# Shaping a minibinder against an ANR family transcriptional regulator

The surface that this minibinder covered on its target, an ANR family transcriptional regulator from Bacteroidota, was mostly helical. Tryptophan and tyrosine rings offered broad faces for packing, while glutamates, an aspartate and several amides offered partners for salt bridges and hydrogen bonds. The 83-residue binder laid two helices across them.

Target sequence: MTLTEFNATLKNDKPAAGLHPVAEALWYDAKGNWEQAHNIAQSREGTRDYDRLHAYLHRREGDEWNAGYWYRRAGAAVFAGSLEEEWSELIRTFLAK

Starting binder: SNLTPEQQALYDREHAKGMATINAQEEYYYSNLFKRVAAREARGEPPGPGETLEELAAFVARRRARDEARLERRIAQRVAELD

Backbone model:
């Protein structure tokens, strides 16, 4: 699925079938359902990909403290760009999987 | 409780995991911050705004309460899915 196709699904009530779970979480975040996205991140704590998602979600909500914890667990630096840039980088990564 | 044995086992398992994570998040940032603030107060040094031990403790307690409430909602959702 291309990023253009993914963005087109944001008008729908449900995410596309067969998405990587991190991409599905980013879909929920873009739809304004932060709590569902956060539940997905928590489903596999301790994996780099889910911990990286988890860090973004806390940054998104303005929780610098928990975001920092999850960036470190994911082995990543705090993302220097905008929240939109971070979301875009993550979704491109997980649409390619 | 009104939970079935399966529901209670799910609750206990997920609650323990979630509380361990909440504790780890607090330890990562707040334990060293508490130590520094306590040492400053013990030396009689003035705190910055919102940086007394009492204010820091209240801030951490509010964040913990938020995180625990999120955990309870997540577990409640998972317990309901067993029905």

All structures and shifts in binding described here came from computer modelling of the interface, not from measurement. Each step altered the current lead, meaning the best design so far, and was judged against it.

## Step 1: Arg63 to Phe

Changing Arg63 to Phe in the binder's second helix was predicted to weaken binding greatly. The arginine had formed a salt bridge with target Asp63, hydrogen-bonded to Asn66 and rested against Trp65. Phenylalanine's rigid, nonpolar ring may have suited this partly polar spot poorly, but the variant could not be placed reliably.

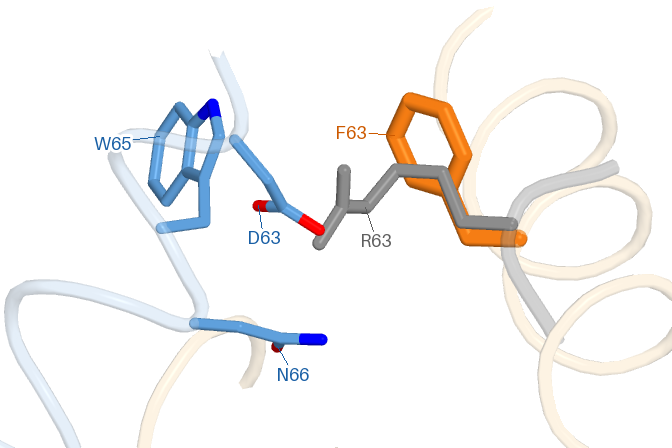
Arg63 to Phe, overlaid on the earlier pose, with the old side chain gray, the new one orange and target Asp63, Trp65 and Asn66 blue. The close-ups each come from a single predicted structure, whose polar contacts are dashed; the text counts only contacts that most of the models share.

## Step 2: Arg66 to Phe

Replacing binder Arg66 with Phe, a turn further along, was predicted to be severely damaging. Arginine had paired with target Glu61 and Asp63, which an uncharged ring cannot do. That loss probably explained why no dependable binding arrangement emerged.

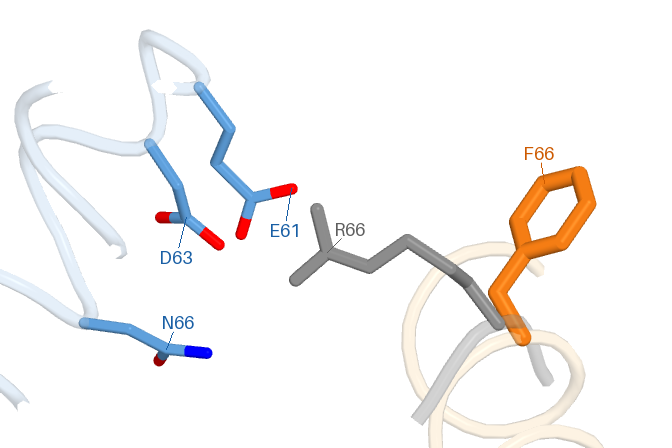
Arg66 to Phe, overlaid on the earlier pose near target Glu61, Asp63 and Asn66.

## Step 3: Ala24 to Leu

In the binder's first helix, Ala24 to Leu was predicted to weaken binding sharply. Alanine's methyl group had lain against target Tyr69. Leucine's branched shape may have fitted awkwardly there, though the modelled complex was too uncertain to tell.

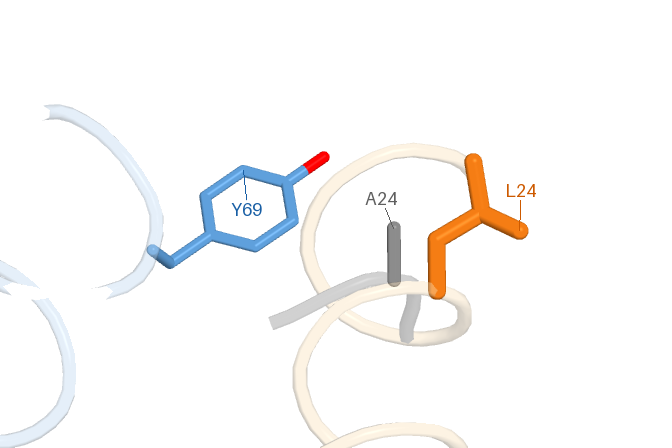
Ala24 to Leu, overlaid on the earlier pose beside target Tyr69.

## Step 4: Tyr29 to Ala

Tyr29 to Ala, also in the first helix, was predicted to be advantageous and entered the current lead. Tyrosine had contacted target Trp65 and Gly68, whereas alanine kept only Trp65. Elsewhere, binder Arg74 stopped packing against target Asn39. These losses did not explain the gain; perhaps the smaller side chain let the helix settle more comfortably.

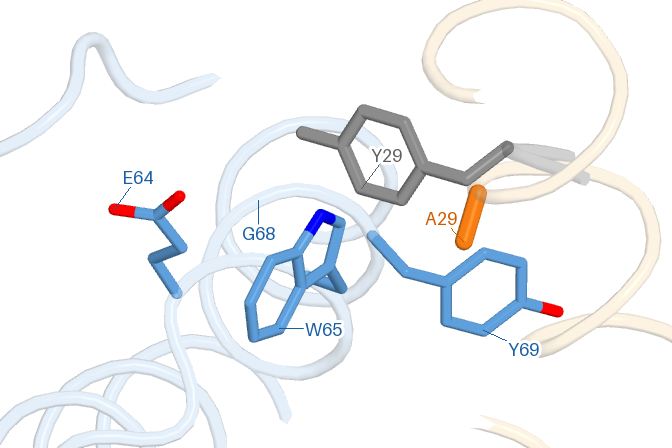
Tyr29 to Ala, with target Glu64, Trp65, Gly68 and Tyr69.

## Step 5: Asp67 to Leu

Swapping the second helix's Asp67 to Leu was predicted to be highly damaging. Aspartate had only grazed target Asn66, yet with leucine the binder's placement became uncertain. So faint a contact explained little, although a greasy side chain may have been unwelcome beside that amide.

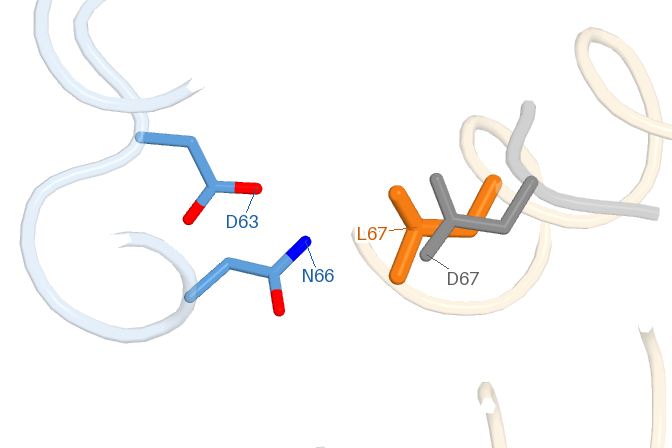
Asp67 to Leu, near target Asp63 and Asn66.

## Step 6: Leu56 to Phe

Leu56 to Phe, in the second helix, was predicted to strengthen binding and was carried forward. Leucine had made no consistent target contact, but phenylalanine reached target Trp65, plausibly adding favorable packing between rings. Binder Arg36 also gained a salt bridge to target Glu64, while binder Arg63 shifted its packing from target Trp65 to Asn66.

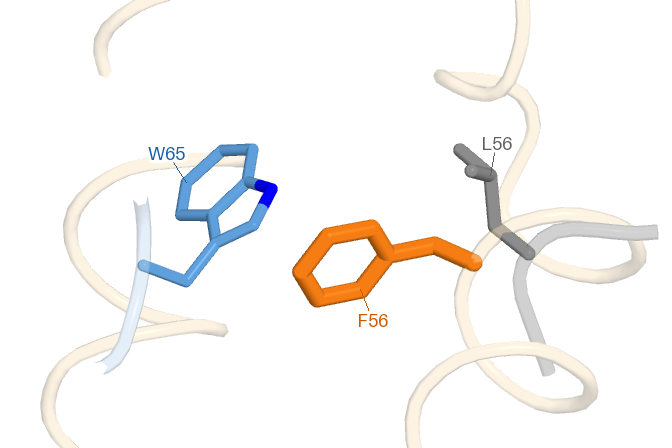
Leu56 to Phe, beside target Trp65.

## Step 7: Arg74 to Pro

Further along the second helix, Arg74 to Pro was predicted to weaken binding. Arginine had hydrogen-bonded to the backbone of target Asn39 and leaned on Gln42; proline merely brushed Asn39. Binder Gln77 also lost its hydrogen bond to that asparagine, although binder Arg73 gained packing against target Glu35. Proline lacks a backbone amide hydrogen, so it may have disturbed the helix too.

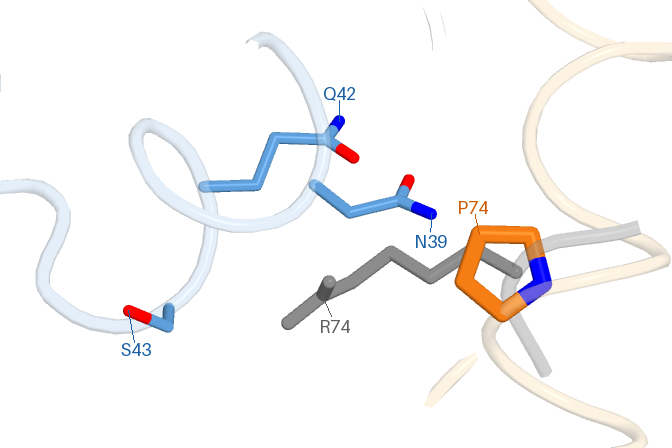
Arg74 to Pro, with target Asn39, Gln42 and Ser43.

## Step 8: Leu33 to Tyr

The first-helix change Leu33 to Tyr was predicted to be damaging. Both side chains only skimmed target Trp65, but salt bridges disappeared between binder Arg36 and target Glu64 and between binder Arg63 and target Asp63. The cost therefore seemed indirect, with the larger ring perhaps displacing its neighbours.

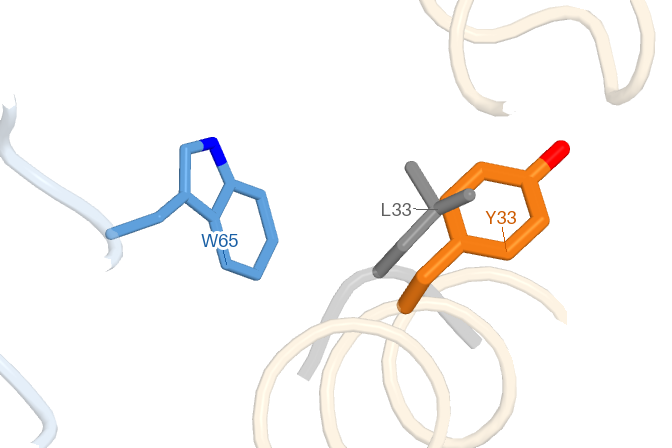
Leu33 to Tyr, near target Trp65.

## Step 9: Gln25 to Asn

Shortening Gln25 to Asn in the first helix was predicted to weaken binding drastically. Glutamine had nestled among target Asn66, Tyr69 and Trp70, hydrogen-bonding to the last. Asparagine carries the same amide on a chain one carbon shorter and may have fallen short, though the variant gave no trustworthy complex to inspect.

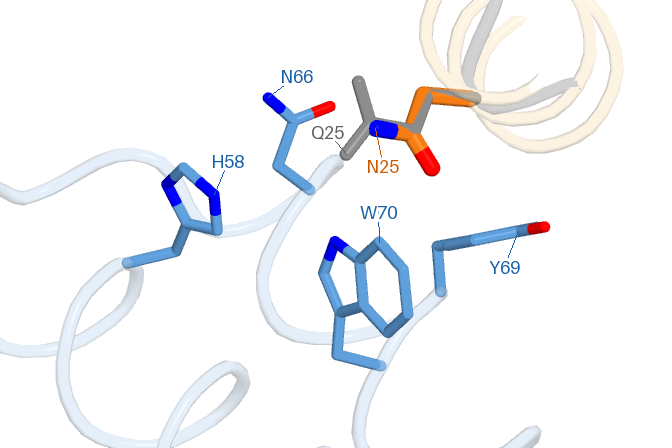
Gln25 to Asn, overlaid on the earlier pose among target His58, Asn66, Tyr69 and Trp70.

## Step 10: Asn32 to Glu and Arg63 to Leu

Together, Asn32 to Glu in the first helix and Arg63 to Leu in the second were predicted to be advantageous, and both joined the current lead. Glutamate lay against target Trp65 just as asparagine had. Leucine gave up arginine's salt bridge to target Asp63 and hydrogen bond to Asn66, scarcely reaching either residue.

The contacts did not account for the improvement, and neither change could be credited alone. Arginine was evidently dispensable here, so the result of step 1 may have reflected phenylalanine's shape or the earlier surroundings.

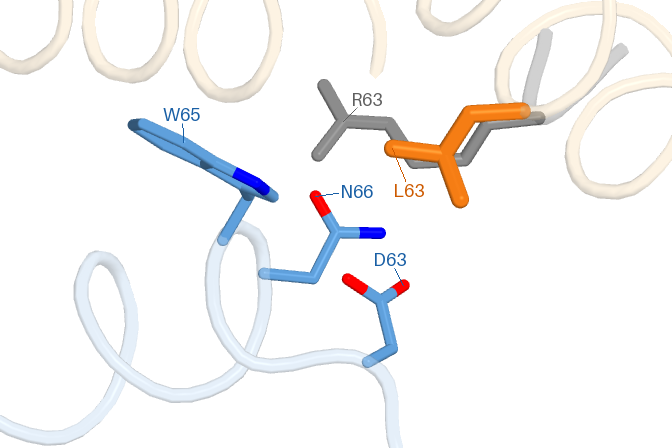
Arg63 to Leu, with target Asp63, Trp65 and Asn66.

## Step 11: Ala24 to Tyr

Binder Ala24 to Tyr was predicted to be tolerated, with no clear gain or loss, so the current lead kept alanine. Either residue sat against target Tyr69. Since a flat ring could be accommodated, size alone seemed an unlikely explanation for leucine's result in step 3.

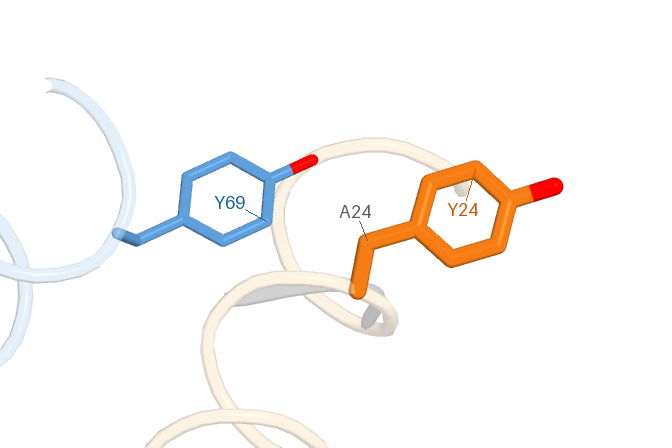
Ala24 to Tyr, beside target Tyr69.

## Step 12: Arg73 to Asn and Arg74 to His

Combining Arg73 to Asn with Arg74 to His in the second helix was predicted to be very damaging. Arg73 had formed a salt bridge with target Glu35, and its neighbour had engaged target Asn39 and Gln42. Shorter, largely neutral replacements probably could not sustain those links, but the binder's position was unresolved and the two effects were inseparable.

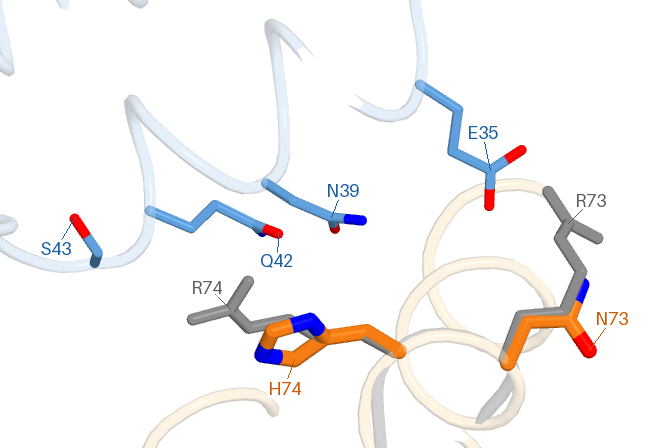
Arg73 to Asn and Arg74 to His, overlaid on the earlier pose near target Glu35, Asn39, Gln42 and Ser43.

## Step 13: Asp67 to Arg

Reversing a binder charge with Asp67 to Arg was predicted to weaken binding greatly. In the current lead, aspartate hydrogen-bonded to target Asn66. Arginine instead packed against it and formed a salt bridge with target Asp63. Meanwhile, binder Gln25 lost its packing and hydrogen bond with target Trp70, bonding to Asn66 instead. That rearrangement apparently cost more than the new charge pair returned.

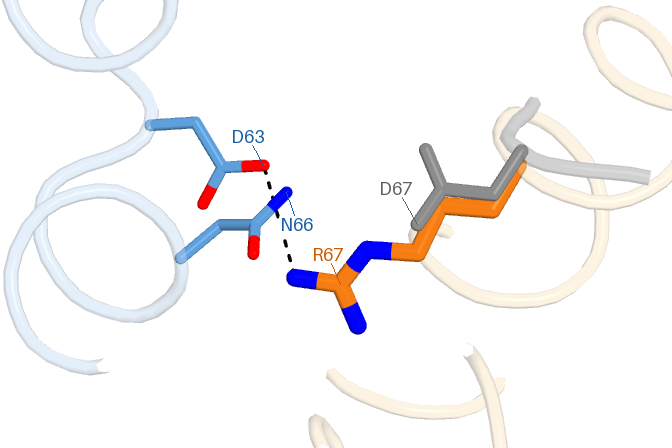
Asp67 to Arg, with target Asp63 and Asn66.

## Step 14: Gln25 to Leu

Changing binder Gln25 to Leu was predicted to be damaging. Leucine preserved the packing against target Asn66, Tyr69 and Trp70 but could not hydrogen-bond to Trp70, and binder Ala29 lost touch with target Trp65. Alongside step 9, this suggested that the site favored both glutamine's reach and its polar tip.

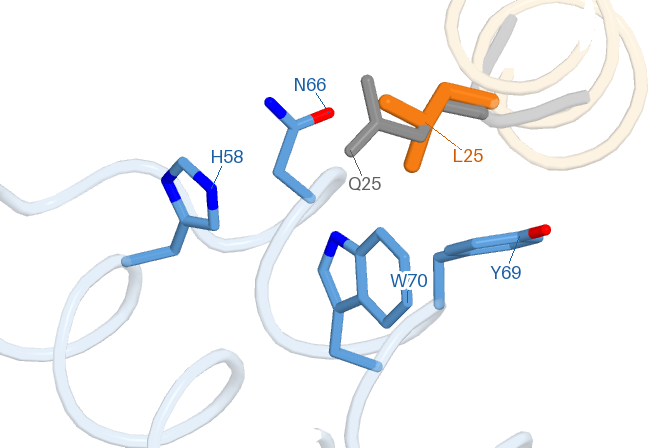
Gln25 to Leu, among target His58, Asn66, Tyr69 and Trp70.

## Step 15: Ala24 to Leu and Arg36 to His

The first-helix pair Ala24 to Leu and Arg36 to His was predicted to weaken binding. Leucine still met target Tyr69, but histidine lost arginine's salt bridge to target Glu64 and its packing against Trp65. That loss was a plausible cause, although leucine had fared badly alone and may have contributed.

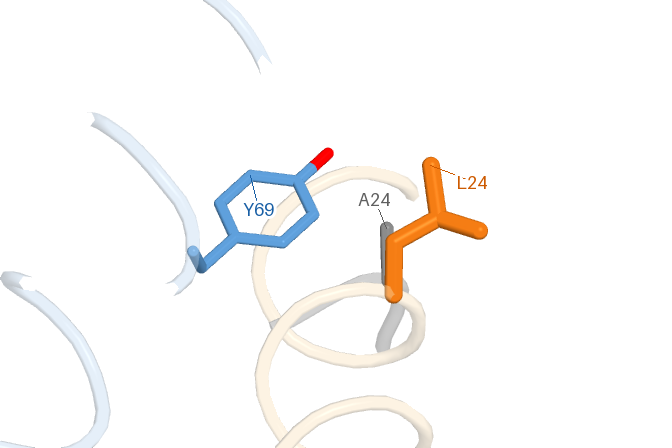
Ala24 to Leu, next to target Tyr69.

## Step 16: Arg74 to Gln

Binder Arg74 to Gln was predicted to be damaging. Glutamine stayed against target Gln42 and hydrogen-bonded to it, but the bond to the backbone of target Asn39 disappeared. As with proline, giving up arginine's length or charge may have mattered.

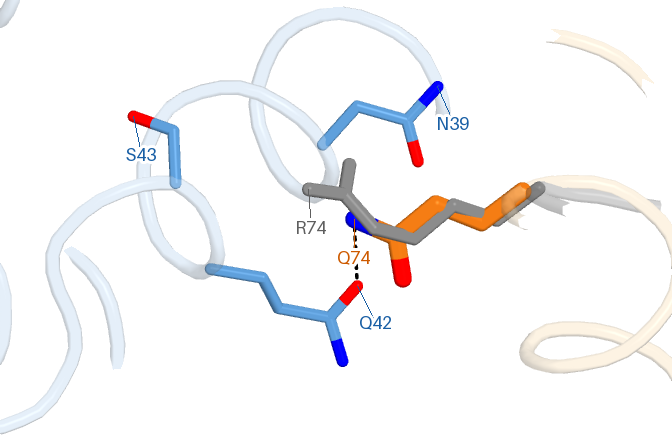
Arg74 to Gln, with target Asn39, Gln42 and Ser43.

## The final design

The best design emerged from step 10 and carried Tyr29 to Ala, Asn32 to Glu, Leu56 to Phe and Arg63 to Leu. It was predicted to bind far better than the start, with a confidently modelled interface.

Final binder: SNLTPEQQALYDREHAKGMATINAQEEYAYSELFKRVAAREARGEPPGPGETLEEFAAFVARLRARDEARLERRIAQRVAELD

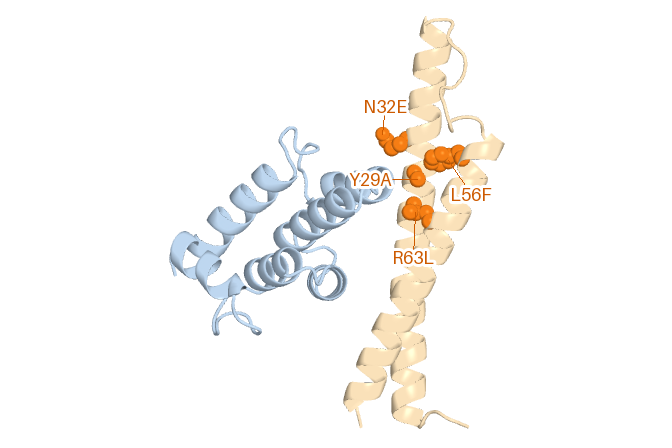
The whole final complex, with the target pale blue, the binder pale orange and side chains that differ from the start as orange spheres.

## What this target wants from a binder

The predictions favored packing around target Trp65, supplied by the binder's aromatic Phe56 and Phe59, small Ala29, and the side chains of Glu32 and Arg36. Against target Tyr69, binder position 24 accepted alanine or tyrosine, with Tyr28 alongside. Binder position 25 did best with glutamine, whose amide reached target Trp70, and position 67 with a short, polar aspartate beside target Asn66.

Long, positive side chains suited the acidic residues. Binder Arg36 paired with target Glu64, Arg66 with target Glu61 and Asp63, Arg70 with target Glu61, and Arg73 with target Glu35, while Arg74 reached the target's backbone. Of these, only Arg66 and Arg74 were changed singly. Binder position 63 needed no charge, at least with leucine there and glutamate at 32.

The predictions disfavored replacing Arg66 or Arg74, shortening Gln25 or removing its amide, and placing leucine at binder position 24, tyrosine at 33, phenylalanine at 63, or leucine or arginine at 67. Overall, they favored added packing that left the polar contacts of binder Gln25 intact.